# Minibinder variants against Entomopoxvirinae sulfhydryl oxidase

Target, sulfhydryl oxidase from Entomopoxvirinae (possibly one domain of it): MDPKLWGAGAWLIIFELIYLFINKVNKDRSIYMYEIEKLKKTLYIICSTLPCPTCSEHAKKNINDNSIMSQNDINIILHFFIEMYNQFHSYNIIDRKKINNYWIPSS

Starting minibinder: MSFEEALAIYEKRGGVDRKAVKKLAEDYEGDPGLQILVLMAYTLKQQERETRKSVERVFSKFDDDEEDTRKIKKIVKKVLFGEDDD

The two are predicted to dock like this:
């Protein structure tokens, strides 16, 4: 099992989910609380079902230690996942610069 | 975690079609990491109509010269849009 491939894919999906949430609530702020709870549950499931059991336990611990499941500020959640990405991959396939460039709108 | 264990967790959450996911994961038999990646991508499939535009925008910024990037894009597009490119 090559964690470089499924790991990079997982991060792509995590950040895409976050930015889909951001785009959705920017169009309709009334759904924010409903959508952020869905997002947090989805992200937790992804992190708790990683192919590597040690990776899953590490990710769950980080989420719990940082109280992400009770956090409602999407910017704090996004920053948390960027920092966790940096812990896992040491800039292999998707580095911090690519994450910012790929998902931040150019304006 | 094994693909079947992960699939059971996703099914408990709801919104996952076990038969559809297993059919998509068939191409990655013997690679539980990639089969679990199919499950992750399936969560994107459940999003709003804006998913296609957002994914296309992000993917257009990826460097296609990287083999791993191309493979990840192929898997995600197959799950989201049903593309069958080799």
């Amino acid at each position: 099992m090559d964690p470089k491939l499924w790991g990079a894919g997982a991060w792509l999906i995590i950040f895409e989910l976050i930015y889909l949430f951001i785009n959705k609530v920017n169009k309709d702020r009334s759904i924010y609380m409903y959508e952020i709870e869905k997002l947090k549950k989805t992200l937790y499931i992804i992190c708790s079902t990683l192919p590597c059991p040690t990776c899953s336990e590490h990710a769950k611990k980080n989420i719990n230690d940082n109280s992400i499941m009770s956090q409602n500020d999407i910017n704090i959640i996004l920053h948390f996942f960027i920092e966790m990405y940096n812990q896992f991959h040491s800039y292999n396939i998707i580095d911090r610069k690519k994450i910012n460039n790929y998902w931040i709108p150019s304006s | 975690m094994s693909f079947e264990e992960a699939l059971a967790i996703y099914e408990k959450r709801g919104g996952v079609d076990r038969k559809a996911v297993k059919k998509l994961a068939e191409d990655y038999e013997g690679d539980p990491g990639l089969q679990i990646l199919v499950l992750m991508a399936y969560t994107l499939k459940q999003q709003e109509r804006e998913t296609r535009k957002s994914v296309e925008r992000v993917f257009s910024k990826f460097d296609d010269d990287e083999e791993d990037t191309r493979k990840i894009k192929k898997i995600v597009k197959k799950v989201l849009f049903g593309e069958d490119d080799d």

All structures and binding effects described here are computed predictions rather than experimental measurements.

## Helix 5 and the region around helix 4

Round 1. The binder's I72 rests against target L5, A8 and G9. What does I72->Q do?

Prediction: The variant is a far better predicted binder and becomes the reference, the design that new mutations build on and are compared with. Q72 hydrogen-bonds to the backbone of target K4, L5, G7, A8 and G9, and touches L5 and W6. Its amide probably satisfies backbone groups exposed near the start of a target helix, which a hydrocarbon cannot do.

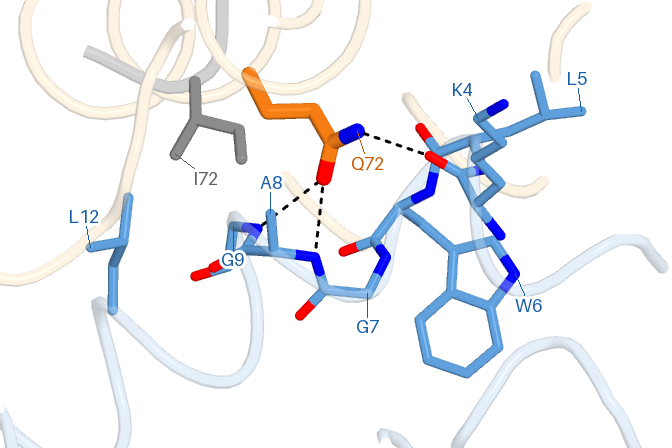
I72->Q beside target K4 through G9, with the old side chain gray, the new one orange and target residues blue. Here and below, any dashes link polar atoms that lie close in one sampled model; a bond that most other predictions lack is treated as absent in the text.

Round 2. Binder R49 has no lasting target contact, while R57 lies against target Y19 and hydrogen-bonds to it. How does R49->D/R57->N fare?

Prediction: The pair makes a better predicted binder and is carried forward. D49 touches target L20 and forms a salt bridge with target K24, replacing one from binder E48. N57 makes no lasting contact. The acid at 49 is a plausible cause, though neither mutation is tested alone.

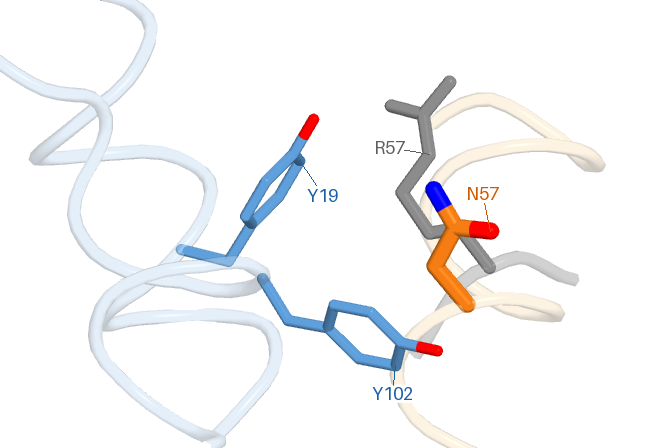
R57->N near target Y19 and Y102.

## Helices 1, 4 and 5 and the loops

Round 3. Binder Y10 touches target I45 and hydrogen-bonds to target T49. Binder R13 and V55 meet target I45 and E16, respectively. What follows from Y10->Q/R13->V/V55->G?

Prediction: This is a far poorer predicted binder, so the reference stands. Q10 and V13 still reach target I45, but position 10 loses T49, G55 leaves target E16, and binder D49 loses its salt bridge. Reduced packing and a helix-loosening glycine may both contribute.

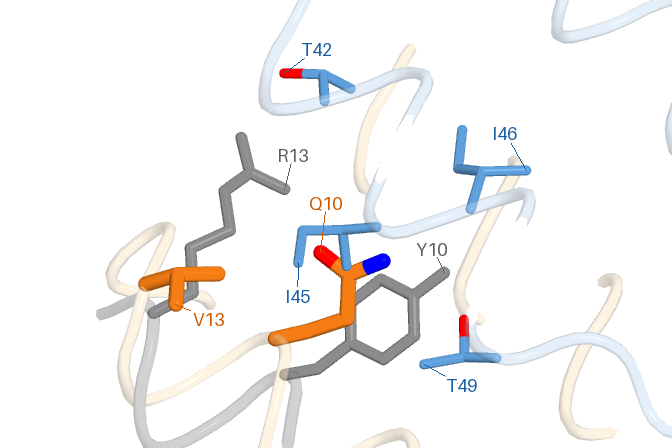
Y10->Q/R13->V with target T42, I45, I46 and T49.

Round 4. Binder Q72 hydrogen-bonds to the target backbone between K4 and G9. What happens with Q72->L?

Prediction: Leucine gives a far poorer predicted binder, and Q72 stays. L72 contacts target L5, A8, G9 and L12 but cannot make the backbone hydrogen bonds. Together with round 1, this suggests that the site rewards polar bonding over hydrophobic packing.

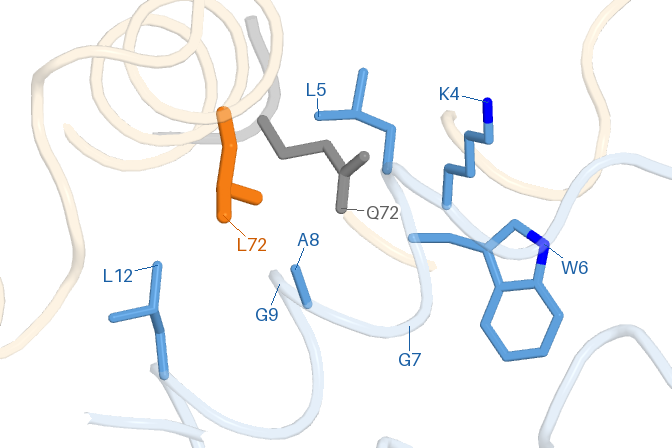
Q72->L beside target K4 through G9 and L12.

Round 5. Binder E50 grazes target E16 and L20, binder N57 has no regular partner, and binder E66 forms a salt bridge with target K4. What about E50->Y/N57->K/E66->D?

Prediction: A better predicted binder results and becomes the reference. K57 lies against target Y19, Y50 still only grazes its neighbors, and D66 gives up the salt bridge. Lysine's long chain along the aromatic ring may help, but the mutations' effects cannot be separated.

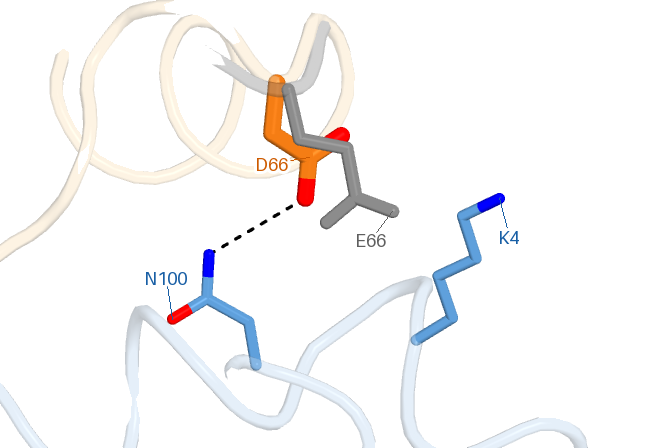
E66->D with target K4 and N100.

Round 6. Binder M1 touches target T49 and pairs backbone to backbone with target L50 and P51. Binder R13 contacts target K41 and I45, and binder Q72 bonds to the target backbone from K4 to G9. How does M1->T/R13->V/Q72->L compare?

Prediction: It is a poorer predicted binder and is set aside. T1 keeps the backbone pairing and adds a hydrogen bond to target L50, while V13 loses the bond to K41. The loss of Q72's hydrogen bonds is the likeliest cause, although the drop is smaller than in round 4.

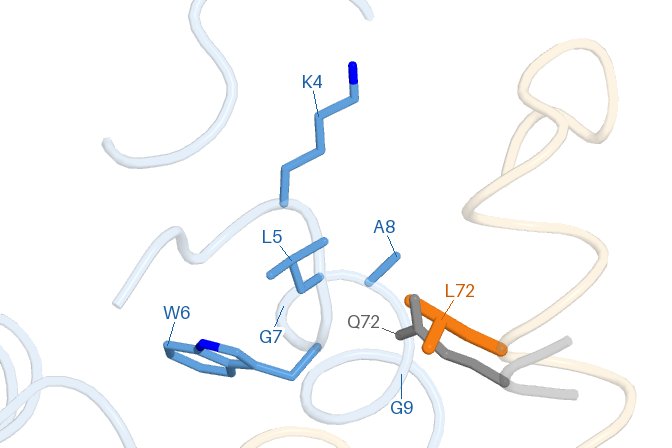
Q72->L against target K4 through G9.

## Helix 1 and the N-terminus

Round 7. Binder G14, in helix 1, only brushes target I45. What does G14->L bring?

Prediction: The design is a better predicted binder, and L14 joins the reference. The leucine settles against target K41, T42 and I45, and binder I9 now reaches I45 too. It probably covers surface that glycine leaves open, and may also steady the helix.

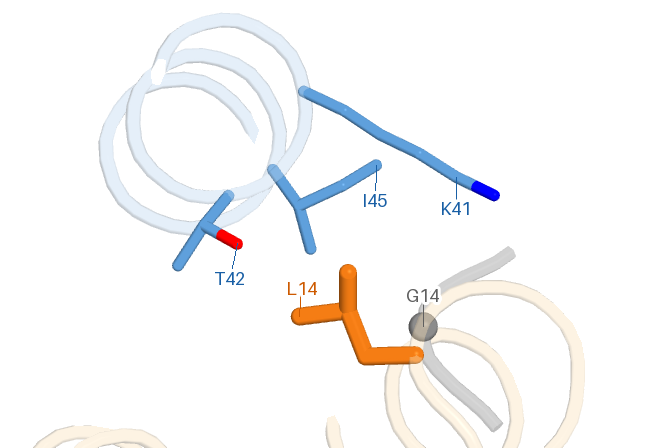
G14->L with target K41, T42 and I45.

Round 8. Binder M1 sits on target T49, its backbone bonded to target L50 and P51. What is the effect of M1->H?

Prediction: Histidine makes a poorer predicted binder, so M1 remains. H1 keeps T49 and L50 but loses the bond to P51, and binder Y10 loses its hydrogen bond to T49. The ring may shift the terminus enough to disturb both bonds.

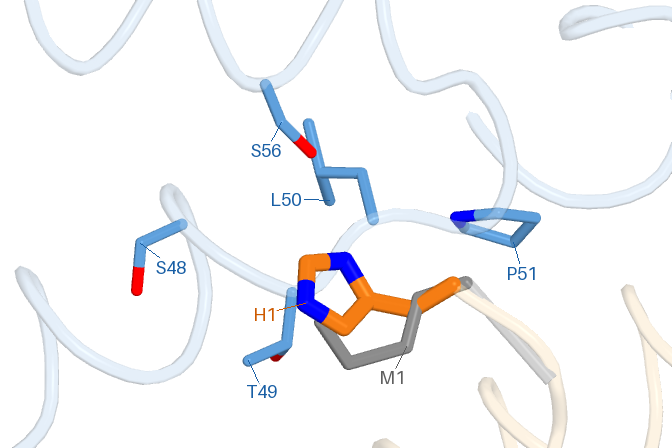
M1->H near target T49, L50 and P51.

## Helix 4, its loops and the neighboring helices

Round 9. Binder F59 touches target L12, and binder F62 nestles among target W11, L12, F15, Y85 and I94. Where does F59->I/F62->I land?

Prediction: It is about as good a predicted binder as the reference, which is retained. Both isoleucines touch L12, and I62 keeps W11 but loses its other partners. Binder V58 and V76 pick up L12, perhaps compensating for the missing rings.

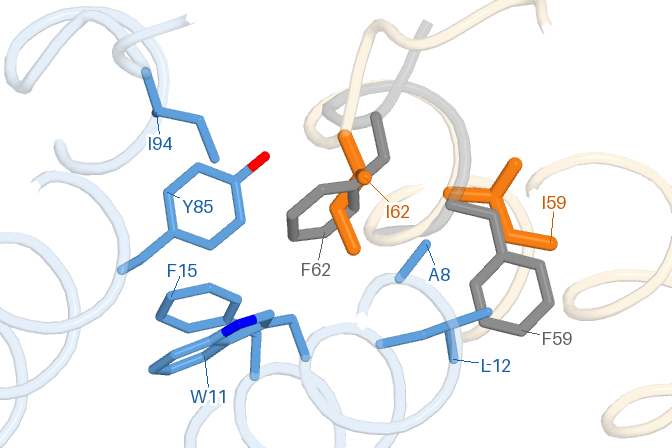
F59->I/F62->I with target W11, L12, F15, Y85 and I94.

Round 10. Binder R13 touches target I45 and makes a backbone hydrogen bond to target K41, whose like charge lies close. Binder P32 meets target M1, and binder V55 skims target E16. What comes of R13->Q/P32->D/V55->H?

Prediction: The combination is a far poorer predicted binder and is dropped. Q13 keeps its contacts without the like charge, but D32 leaves target M1. Binder H55 and Y50 hydrogen-bond to target E16, while binder S54 stops doing so. Crowding near E16 or the new charge at 32 could be responsible, though the contacts do not settle it.

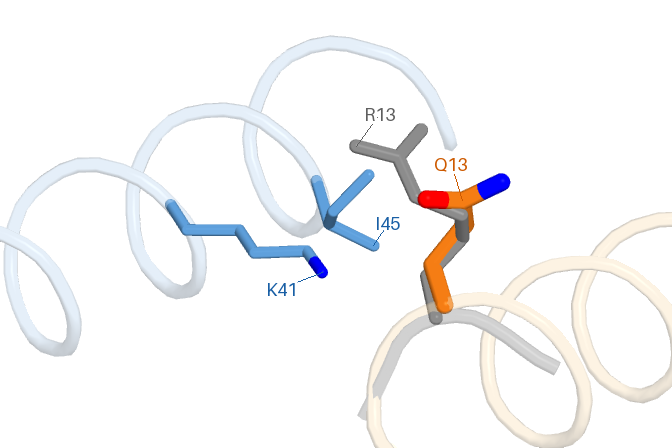
R13->Q beside target K41 and I45.

Round 11. Binder D49 touches target L20 and pairs with target K24, while binder F59 rests on target L12. How does D49->N/F59->R perform?

Prediction: The variant is a comparable predicted binder, leaving the reference in place. N49 keeps L20 without the salt bridge, and R59 hardly reaches L12, which binder V58 and V76 now contact. Neither the bridge nor the ring appears essential here.

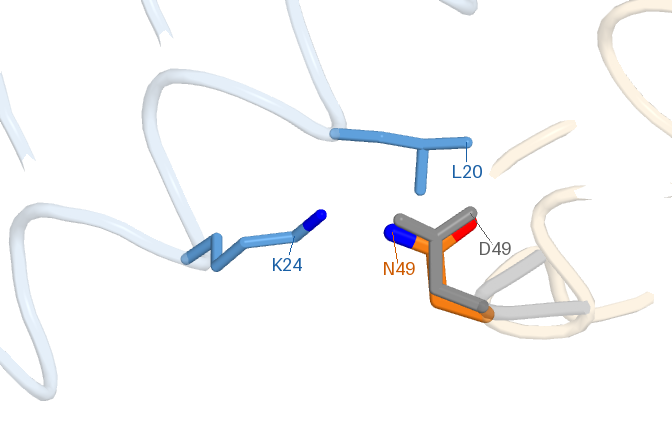
D49->N with target L20 and K24.

## Helices 1 and 3

Round 12. Binder A6 grazes target T49. Binder Y10 covers target I45, I46 and T49, with a hydrogen bond to T49, and binder L14 covers target K41, T42 and I45. What does A6->K/Y10->E/L14->I do?

Prediction: It yields a far poorer predicted binder and is not kept. K6 hydrogen-bonds to the T49 backbone, but E10 scarcely reaches I45 and I14 has no lasting contact. Losing hydrophobic cover around I45 probably outweighs the new bond, consistent with round 3.

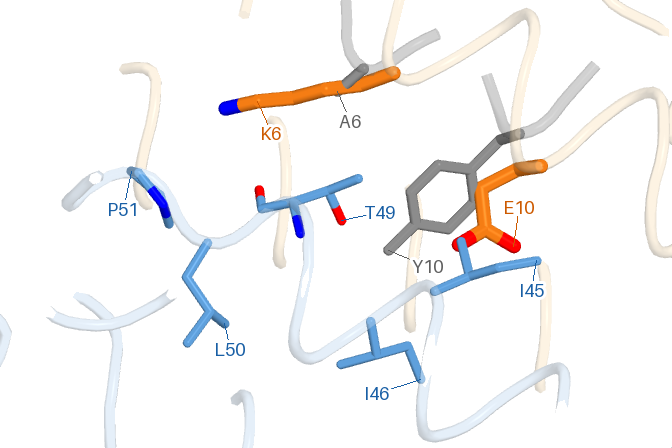
A6->K/Y10->E near target I45, I46 and T49.

Round 13. Binder Q35 has no regular target partner, while binder M40 fits among target A10, I13 and I46. What happens with Q35->A/M40->L?

Prediction: The result is a far poorer predicted binder, and the reference holds. The variant cannot be placed reliably on the target, so its contacts are unknown. Branched leucine may fit less well than flexible methionine, but an effect of A35 cannot be excluded.

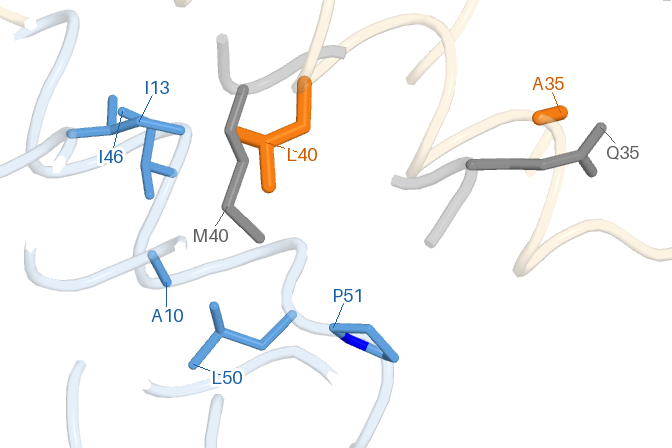
Q35->A/M40->L overlaid on the reference's pose, with target A10, I13 and I46.

## Helices 3 and 4 and the loop between them

Round 14. Binder T43 touches target T42. Binder D49 and Y50 both meet target L20, and D49 forms a salt bridge with target K24. How does T43->V/D49->G/Y50->L fare?

Prediction: As a predicted binder it is roughly level with the reference, which stays. V43 and G49 make only faint contact, but L50 lies against target E16 and L20, and binder Q47 reaches target L17 and L20. This packing may offset the lost salt bridge.

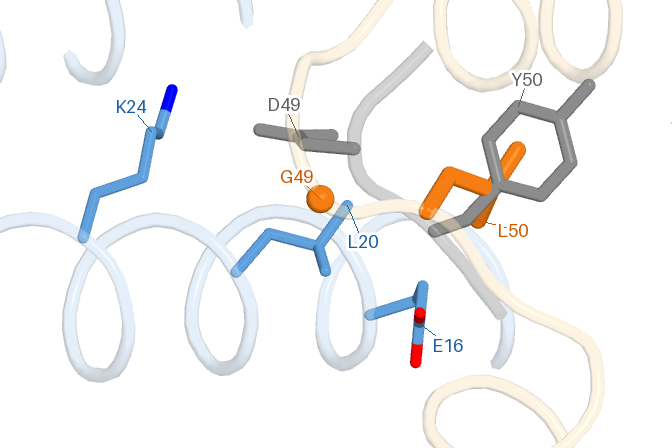
D49->G/Y50->L with target E16, L20 and K24.

Round 15. Binder F59 leans on target L12. What is the effect of F59->Y?

Prediction: Tyrosine gives a similar predicted binder, and F59 is retained. Y59 still meets L12, and its hydroxyl finds no hydrogen-bonding partner on the target. With rounds 9 and 11, this suggests a tolerant position.

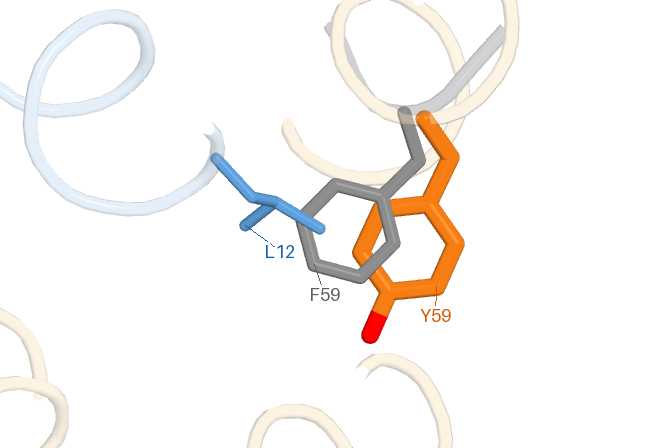
F59->Y beside target L12.

Round 16. Binder L37 lies over target G9. What follows from L37->Q?

Prediction: This variant is a poorer predicted binder, so L37 stays. Q37 keeps G9 and hydrogen-bonds to the backbone of target A10, but binder Q72 loses its hold on target L5, and binder T43 leaves target T42. Burying an amide here may cost more than its bond returns, while unsettling Q72.

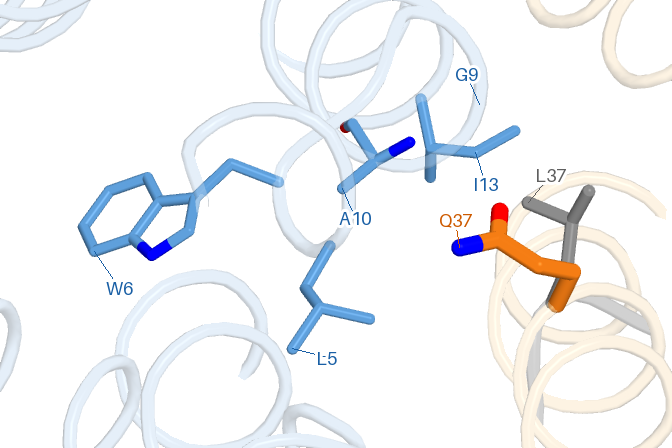
L37->Q with target L5, G9 and A10.

## The whole interface

The best design overall comes from round 7 and is a far better predicted binder than the start, with a confidently modelled interface. It carries G14->L/R49->D/E50->Y/R57->K/E66->D/I72->Q.

Final sequence: MSFEEALAIYEKRLGVDRKAVKKLAEDYEGDPGLQILVLMAYTLKQQEDYTRKSVEKVFSKFDDDDEDTRKQKKIVKKVLFGEDDD

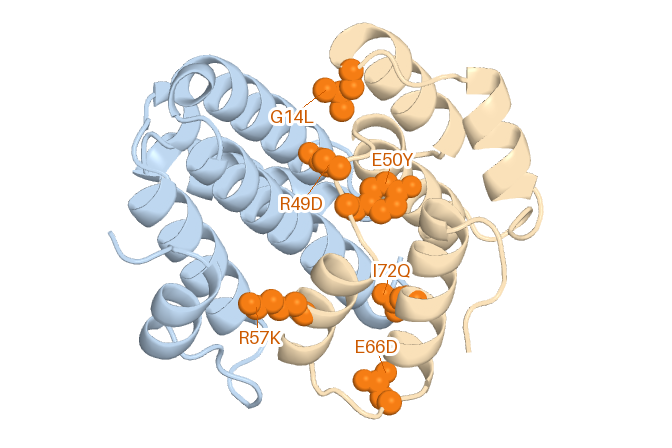
The final complex, with the target pale blue, the binder pale orange and the side chains that differ from the start as orange spheres.

The predictions most clearly favor glutamine at binder position 72, bonding to the target backbone from K4 to G9. They also favor leucine at 14, beside target I45, and at 37, over target G9, along with an N-terminus that pairs with the backbone of target L50 and P51. The binder's aromatic Y10 and flexible, hydrophobic M40 look worth preserving, although that evidence comes from combined mutations. Binder L44 and V58 supply further nonpolar packing and S54 bonds to target E16, but none of these is varied.

Binder positions 49, 50, 59 and 62 appear more forgiving, at least where neighbors take up lost contacts. The predictions disfavor aliphatic side chains at 72, glutamine at 37, histidine at 1, and combinations that strip packing from helix 1 or put glycine or histidine at 55.